# Minibinder mutants against a bacterial carboxymuconolactone decarboxylase-like domain-containing protein

Target sequence: MNQPSARHERGEAIFKEVFGREPRPGSYPEFLEITVDHLFGEIWARPHLSVEERELVALTAVALARTDWELRGHIGAALNLGMSREKVVEVIIQLAYYGGWPVANNGLRVAQEVFAELDNASGKDADDDK

Starting binder sequence: SEVERVRRLLSKLALAMRNDDPERAMEVAEKLRERFPGNEFADRIYDIAELVYDMFEEGEAVNEDGETYDETLERAYDEHVAFLAEYEAQAAQ

This is the structural model for those sequences.
């Protein structure tokens, strides 16, 4: 019976712009609703920062928090939004001076893993003979 | 080379898991198990990918092991990293 709100629809659209995919179940359902409706549908929809600039903020936050699963996702999101790999690395390098050397070393390792995964996956499917 | 083919397969698995694509993750995990029959890592990755897929299909917030969807995906990712590291170490000898 419930129709999706305009906020919800906006949140899904922005989520898709950022991550290149639909939001999916994988977190507590009520928190997923907050994430889509409030974070993306309200906060990311606010003026004065572009979607790319908001992604830089999110990327910085998850790198500092050392939440590697989220960091991998936000590195992917940054690339999806058109940020160069060099720009992603530069953000993390700067965090050595604001968040400490372990933060930067961890972030660089995670970034290298994501870049390698993208490069390696660009080959043919495993079913191909080459 | 065989090593490059394995890297491609495991990287596609990693991308599927990170992109919340349980159907693709299951597909790739199945190919991994076929490629390495009897391999303990490949079997565990397949079992975890199947669990994630079932959670997605049923809309379950928590699996029977008490993990959320994201925790289950992260576990599958960690297993693939371990498999790749072991395989590459053996191939370098």
């Amino acid at each position: 019976m419930n129709q999706p709100s305009a906020r919800h629809e906006r949140g899904e659209a922005i989520f898709k712009e950022v991550f290149g995919r639909e939001p999916r179940p994988g977190s507590y359902p009520e928190f997923l609703e907050i994430t889509v409706d409030h974070l993306f549908g309200e906060i990311w929809a606010r003026p004065h920062l572009s979607v790319e600039e908001r992604e830089l903020v999110a990327l910085t936050a998850v790198a500092l928090a050392r939440t590697d699963w989220e960091l991998r996702g936000h590195i992917g999101a940054a690339l999806n939004l058109g940020m160069s790999r060099e720009k992603v690395v530069e953000v993390i390098i700067q965090l050595a001076y604001y968040g400490g050397w372990p933060v930067a070393n961890n972030g660089l390792r995670v970034a290298q893993e994501v870049f390698a995964e993208l490069d390696n996956a660009s080959g043919k499917d495993a079913d191909d003979d080459k | 080379s065989e090593v490059e083919r394995v890297r491609r397969l495991l990287s596609k698995l990693a991308l599927a898991m990170r992109n919340d694509d349980p159907e693709r993750a299951m597909e790739v995990a199945e190919k991994l198990r076929e490629r390495f029959p009897g391999n303990e890592f490949a079997d565990r990755i397949y079992d975890i990918a199947e669990l994630v897929y079932d959670m997605f299909e049923e809309g379950e917030a928590v699996n029977e092991d008490g993990e959320t969807y994201d925790e289950t995906l992260e576990r599958a990712y960690d297993e693939h990293v371990a498999f790749l590291a072991e395989y590459e170490a053996q191939a370098a000898q």

All structures were predicted, and every verdict on binding was computed from their interfaces rather than measured.

## 1. Leu15Arg

Leu15, in binder helix 1, lay against target Leu118 and Ala121. Replacing it with arginine was predicted to impair binding, so the starting design remained the parent. The mutant could not be placed reliably on the target, probably because a long, charged side chain suited this nonpolar patch poorly.

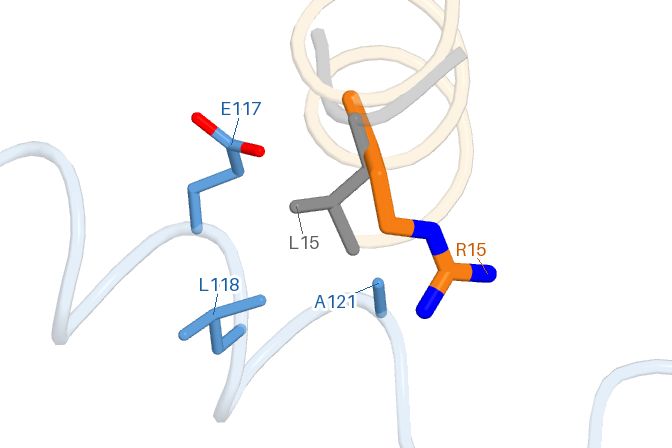
Leu15Arg with target Glu117, Leu118 and Ala121, showing the old side chain in gray, the new one in orange and target residues in blue. These views use one predicted model apiece and draw its polar contacts as dashes; the discussion ignores those that don't recur across predictions.

## 2. Arg8Tyr/Met17Trp/Asp20Ser

In helix 1, Arg8 touched target Gly123 and Met17 grazed target Trp69. Asp20, in the following loop, formed a salt bridge with target Arg21 and a backbone hydrogen bond with target Arg24. The triple mutant underperformed the parent in silico and was dropped. No dependable binding mode emerged. Lost charges or added aromatic bulk could have been responsible, but their effects were not separable.

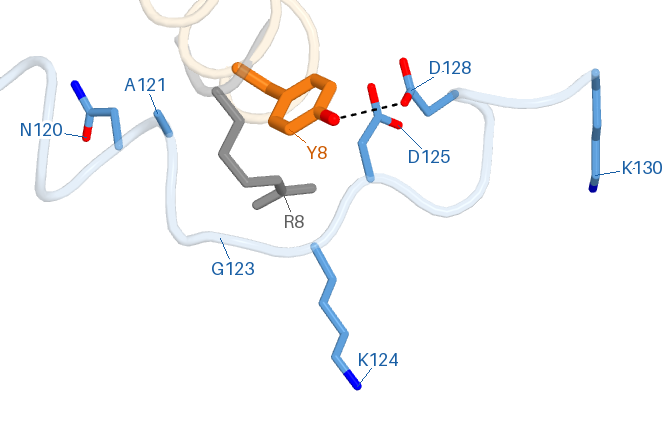
Arg8Tyr with target Asn120, Ala121, Gly123, Lys124 and nearby residues.

## 3. Met17Leu

Met17, with its marginal contact to target Trp69, was changed on its own to leucine. The calculation favored this mutant, which became the parent. Leu17 still only brushed that tryptophan, while binder Arg8 gained a hydrogen bond to the backbone of target Gly123 and a contact with target Asp125. Leucine is less flexible than methionine and may have helped indirectly by steadying helix 1.

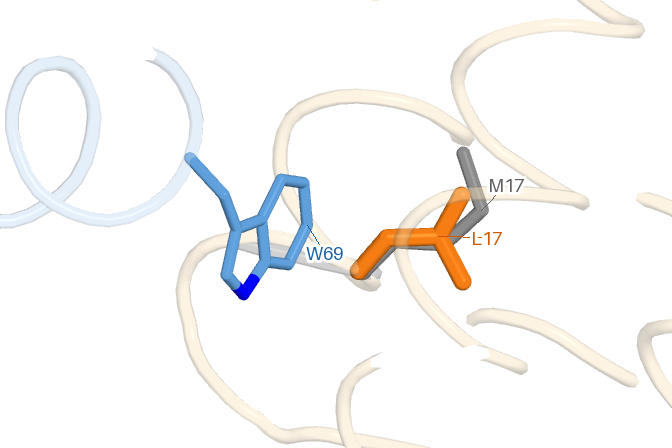
Met17Leu beside target Trp69.

## 4. Asp20Leu/Arg35Glu/Leu73Lys

In the parent, loop residue Asp20 formed salt bridges with target Arg21 and Arg24, Arg35 in helix 2 had no consistent target contact, and Leu73 in helix 4 rested on target Trp69. The combination was predicted to impair binding severely and was not kept. Its position on the target was uncertain. Lysine may have spoiled the hydrophobic surface offered to the tryptophan, although no single mutation could be blamed.

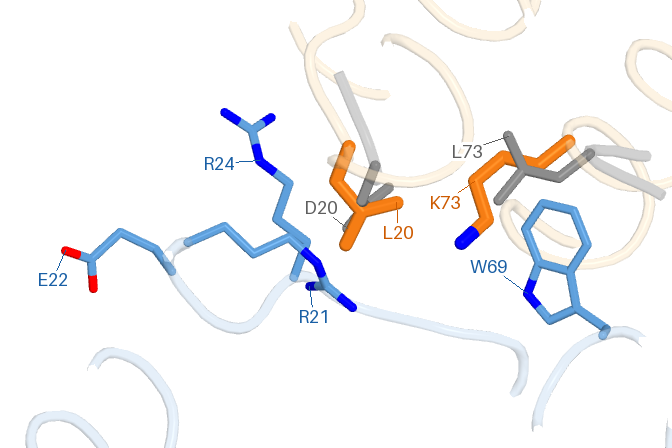
Asp20Leu and Leu73Lys with target Arg21, Glu22, Arg24 and Trp69.

## 5. Ser11Asp

Ser11 in helix 1 nestled among target Glu117, Asn120 and Ala121, hydrogen bonding to the asparagine. Aspartate here was strongly disfavored by the calculation, and the parent stood. The prediction gave no well-defined complex. A carboxylate in this close-fitting site would probably be costly to desolvate and be repelled by target Glu117.

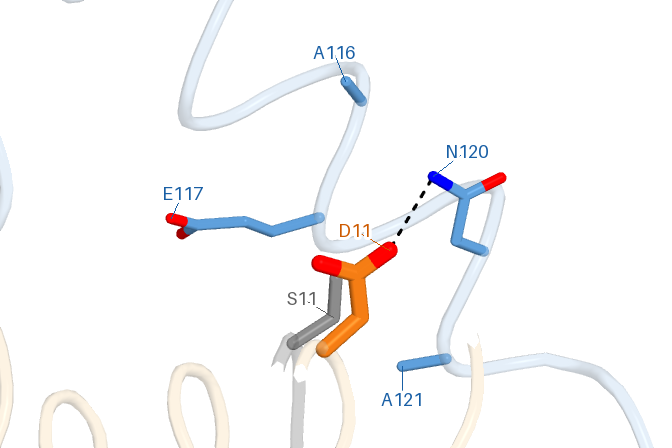
Ser11Asp with target Ala116, Glu117, Asn120 and Ala121.

## 6. Leu17Phe

Leu17, which just reached target Trp69, was enlarged to phenylalanine. This mutant underperformed in silico, so leucine stayed. The ring found no lasting target contact, and binder Arg8 lost a contact with target Lys124. Position 17 seemed to matter through its fit within the binder, where an aromatic group may have been too bulky.

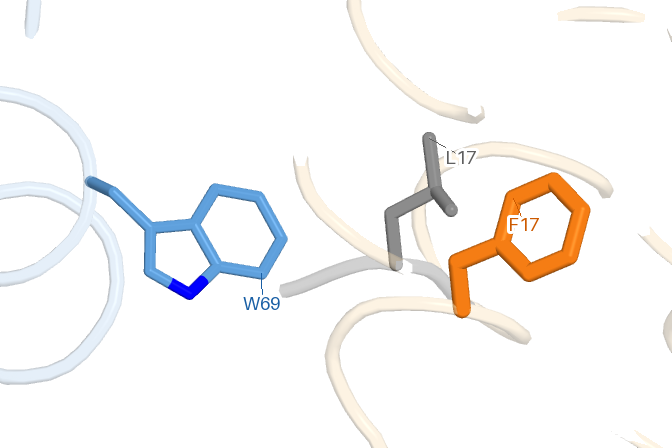
Leu17Phe beside target Trp69.

## 7. Leu9Asn

Leu9 belonged to helix 1 but made no persistent contact with the target. Asparagine in its place was predicted to impair binding and was discarded. Asn9 skimmed target Asp125 and Asp128, while binder Phe56 lost its packing against target Arg24. Being polar and a poor helix former, asparagine may have weakened the helix that presented much of the binding surface.

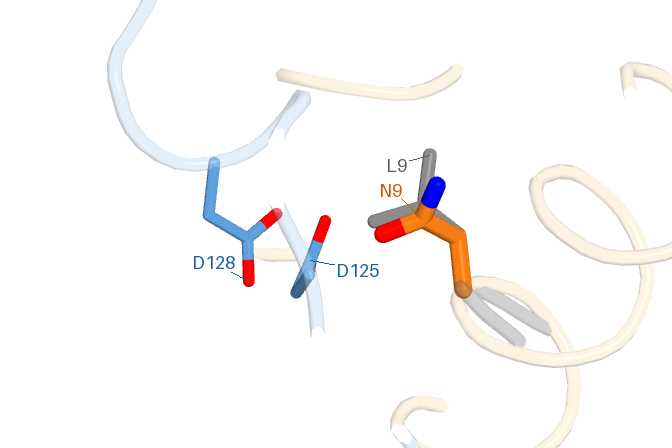
Leu9Asn with target Asp125 and Asp128.

## 8. Tyr69Ala

Binder Tyr69, at the start of helix 4, leaned on target Arg24. Trimmed to alanine, it gave a mutant that outperformed the parent by a wide margin in silico and replaced it.

Ala69 sat against target Gly26, and binder Asp70 gained packing and a backbone-to-backbone hydrogen bond with the same glycine. Binder Arg8 lost a hydrogen bond to the backbone of target Lys124, and binder Arg18 lost contact with target Gly73. Removing the ring probably let the target loop come close enough for the main chains to pair, outweighing those losses.

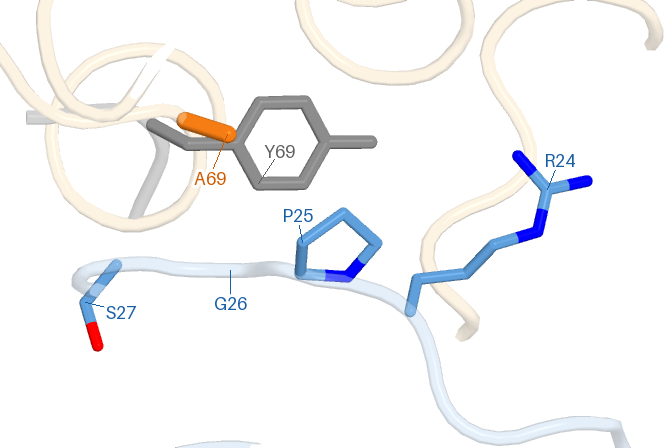
Tyr69Ala with target Arg24, Pro25, Gly26 and Ser27.

## 9. Asn19Asp/Asp20Leu/Glu34His

Asn19, at the end of helix 1, touched target Arg21. Binder Asp20 formed a salt bridge with that arginine and also contacted target Arg24, whereas Glu34 in helix 2 had no regular partner on the target. Together the mutations were predicted to improve binding, and all three were carried forward.

Asp19 stayed against target Arg21, Leu20 made a packing contact and a backbone hydrogen bond with target Arg24, and His34 remained unengaged. Binder Leu15 reached target Glu117, and binder Asp70 hydrogen bonded to target Trp69. Binder Arg18 regained target Gly73 but lost target Val114 and its salt bridge to target Glu117.

Leucine may have suited the arginine's aliphatic stem while Asp19 kept a negative charge nearby, though the credit could not be assigned. Asp20Leu had also been in mutant 4, so it was evidently tolerated in at least some settings.

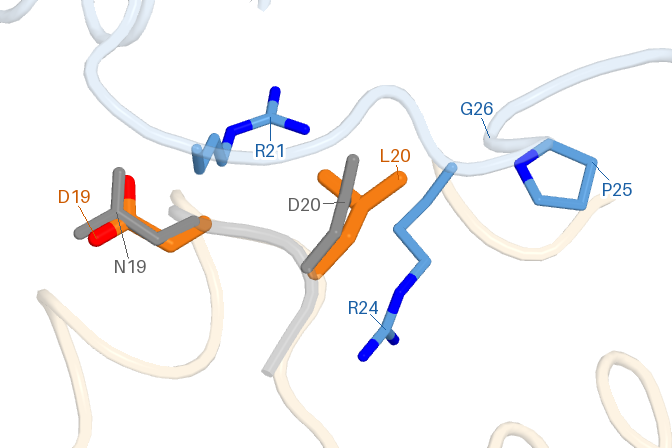
Asp20Leu and Asn19Asp with target Arg21, Arg24, Pro25 and Gly26.

## 10. Leu20Gly/Ala61Asp/Asp70Asn

Binder loop residues Leu20 and Ala61 lay against target Arg24 and Tyr28, respectively. Asp70 in helix 4 hydrogen bonded to target Gly26 and Trp69, close to the like charge of target Glu70. The calculation disfavored this set, leaving the parent unchanged.

Gly20 kept the backbone bond to target Arg24 but lost the packing, Asp61 added target Pro29, and Asn70 held target Gly26 while releasing target Trp69. Binder Arg5 and Arg8 gained salt bridges to target Asp127 and Asp125, respectively. The lost contacts may have cost more than the better charge pairing returned.

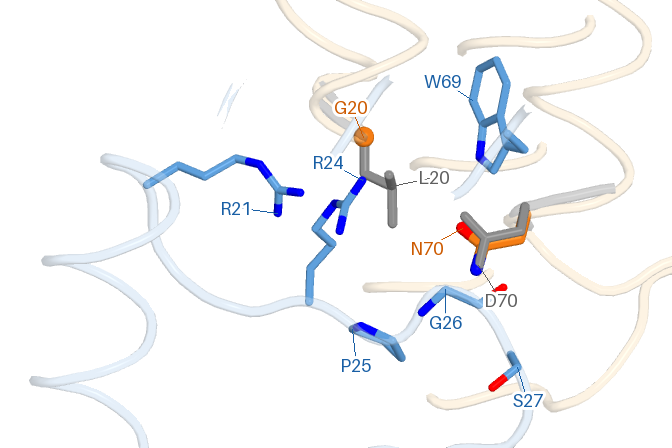
Asp70Asn and Leu20Gly with target Arg21, Arg24, Gly26, Trp69 and nearby residues.

## 11. Leu9Lys

Leu9, still without a stable target contact, was changed to lysine. The mutant underperformed in silico and was set aside. Salt bridges nevertheless appeared from binder Lys9, Arg8 and Asp19 to target Asp128, Asp125 and Arg21, respectively, while binder Leu15 left target Glu117. As both polar replacements fared worse, Leu9 probably provided hydrophobic support within the binder that exposed ion pairs could not replace.

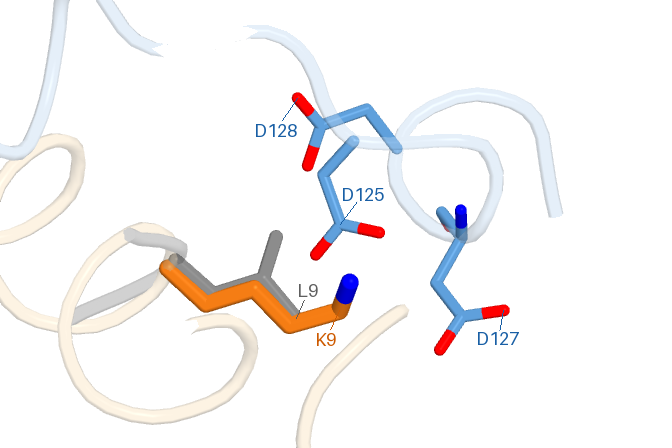
Leu9Lys with target Asp125, Asp127 and Asp128.

## 12. Arg8Ala/Phe56Glu/Glu74Ala

Binder Arg8 touched target Ala121 and Gly123, hydrogen bonded to the backbone of target Lys124 and paired with target Asp128. Phe56 in helix 3 covered target Arg24 and Pro25, and Glu74 in helix 4 flanked target Trp69. Changing all three was predicted to impair binding greatly, and the parent was retained. No trustworthy arrangement of the complex was found, plausibly because separate parts of the interface were stripped at once.

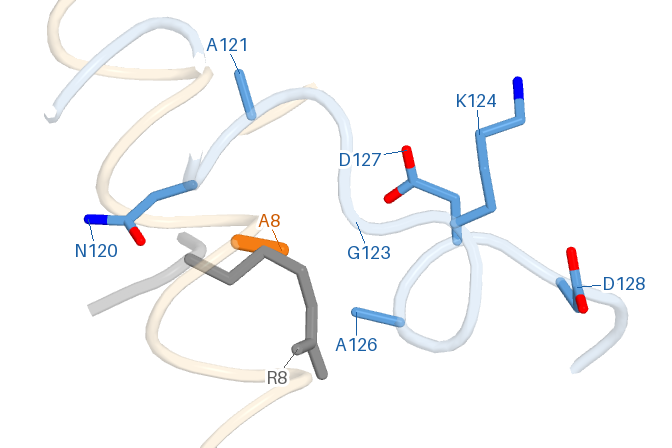
Arg8Ala with target Ala121, Gly123, Lys124, Asp128 and nearby residues.

## 13. Arg18Ile

Arg18 in helix 1 lay across target Arg72 and Gly73. Isoleucine was neither favored nor disfavored by the calculation, so the parent kept arginine. Ile18 contacted target Trp69 and Arg72. Binder Arg5 gained salt bridges to target Asp125 and Asp127, and binder Tyr77 lost its packing on target Glu117. The even result suggested that position 18 supplied packing more than charge, or that the shifts cancelled out.

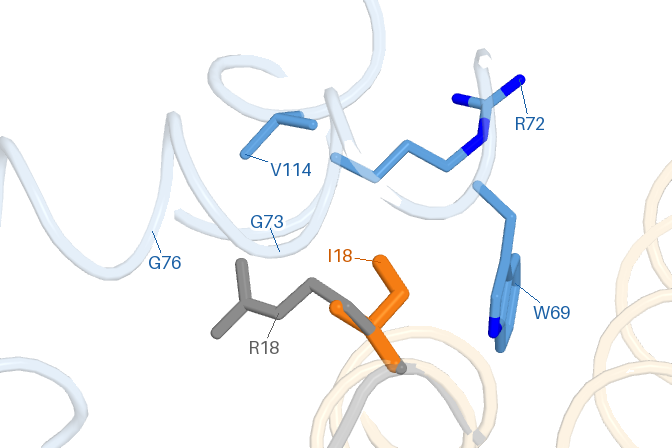
Arg18Ile with target Trp69, Arg72, Gly73, Gly76 and Val114.

## 14. Ala61Leu

Ala61, in the loop before helix 4, touched target Tyr28. With leucine there, the binder underperformed in silico, and the mutation was not adopted. Leu61 met target Pro29 instead of the tyrosine. The larger side chain may not have fitted where the alanine methyl group had sat.

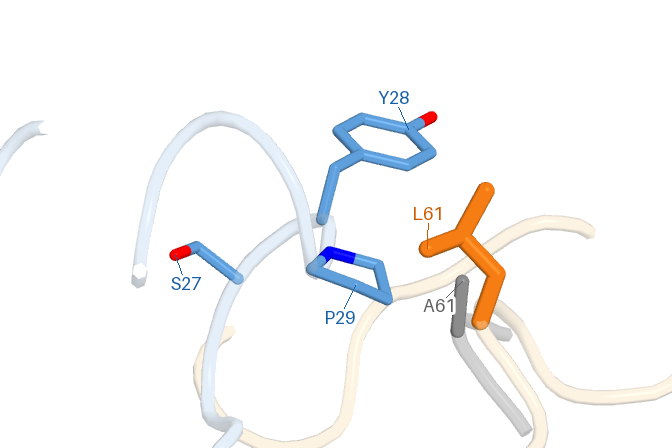
Ala61Leu with target Ser27, Tyr28 and Pro29.

## 15. Ala14Tyr/Leu17Lys/Lys31His

In helix 1, Ala14 abutted target Glu117 and Leu17 lightly touched target Trp69. Lys31 in helix 2 formed a salt bridge with target Asp129. The calculation heavily disfavored this mutant, which was dropped. Its binding mode was unresolved. Crowding by Tyr14, a charge at hydrophobic position 17 and removal of the ion pair were all possible causes.

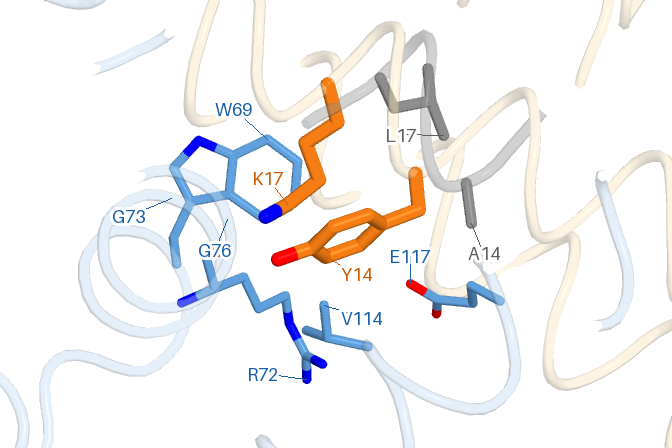
Ala14Tyr and Leu17Lys, laid onto the parent's pose, with target Trp69, Arg72, Val114, Glu117 and nearby residues.

## 16. Asp19Pro

Asp19, in the last turn of helix 1, contacted target Arg21. Proline at this position was predicted to impair binding sharply, so aspartate remained. The model did not settle on a convincing complex. Proline lacks an amide hydrogen and restricts the backbone, so it probably distorted the helix end and the adjoining loop.

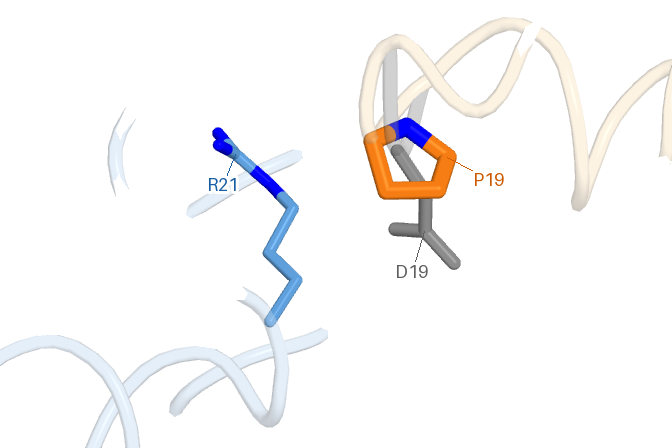
Asp19Pro beside target Arg21.

## 17. Leu15Arg

Leu15, which in this parent rested on target Glu117 and Leu118, was again changed to arginine. The mutant underperformed badly in silico and was rejected. Arg15 made only glancing contact with target Leu118. Binder Arg18 left target Gly73, gaining a contact with target Trp69 and a salt bridge with target Glu117. As in mutant 1, the likely cause was the loss of a hydrophobic match, which the new ion pair did not appear to offset.

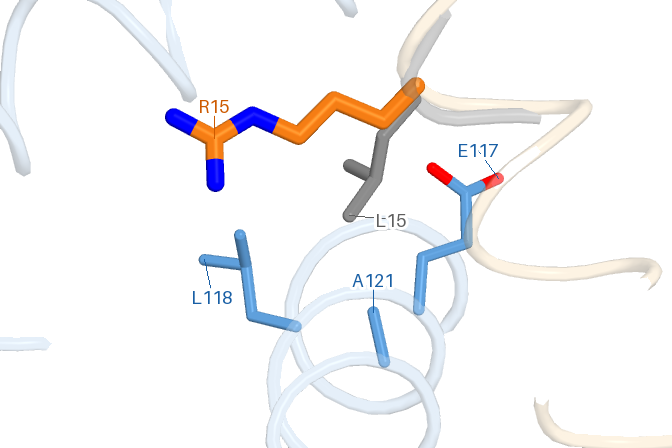
Leu15Arg with target Glu117, Leu118 and Ala121.

## The best design and what the predictions favored

Mutant 9 was the best design overall. It carried Met17Leu/Asn19Asp/Asp20Leu/Glu34His/Tyr69Ala and far outperformed the starting binder in silico, with a confidently predicted interface.

Final binder sequence: SEVERVRRLLSKLALALRDLDPERAMEVAEKLRHRFPGNEFADRIYDIAELVYDMFEEGEAVNEDGETADETLERAYDEHVAFLAEYEAQAAQ

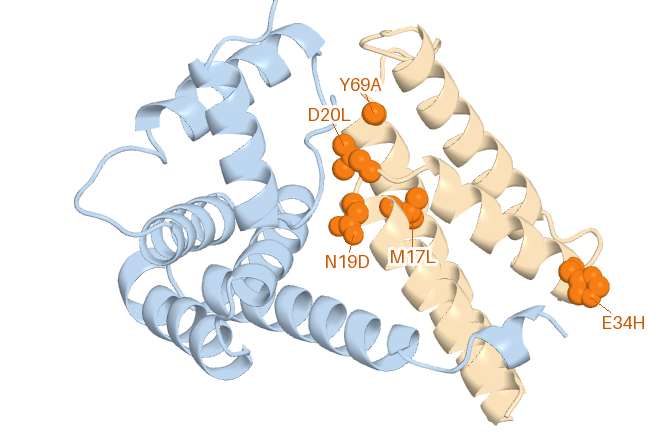
The final complex, with the target in pale blue, the binder in pale orange and side chains that differ from the start as orange spheres.

The predictions favored a close fit between binder helix 1 and the target helix bearing Glu117, Leu118, Asn120 and Ala121. Single mutations supported a small, neutral serine at binder position 11 and a hydrophobic leucine at 15, with leucines at 9 and 17 probably bracing the helix. Ala14 also belonged to this face, but was changed only in combination.

At the target loop from Arg21 to Tyr28, the calculation preferred alanine at binder positions 69 and 61. The small residue at 69 brought the largest gain, along with main-chain hydrogen bonding to target Gly26. Binder Leu20 and Phe56 offered nonpolar surfaces to target Arg24. Binder Asp70, Leu73, Glu74 and Tyr77 surrounded target Trp69, with the tyrosine also hydrogen bonding to target Arg72 and Glu117. None of these residues around target Arg24 and Trp69 was tested alone.

The predictions argued against aspartate at binder position 11, arginine at 15, polar residues at 9, proline at 19 and extra bulk at 17, 61 or 69. Basic binder residues at 8, 12 and 31 complemented the target's acidic tail, but added salt bridges there did not make up for lost packing elsewhere.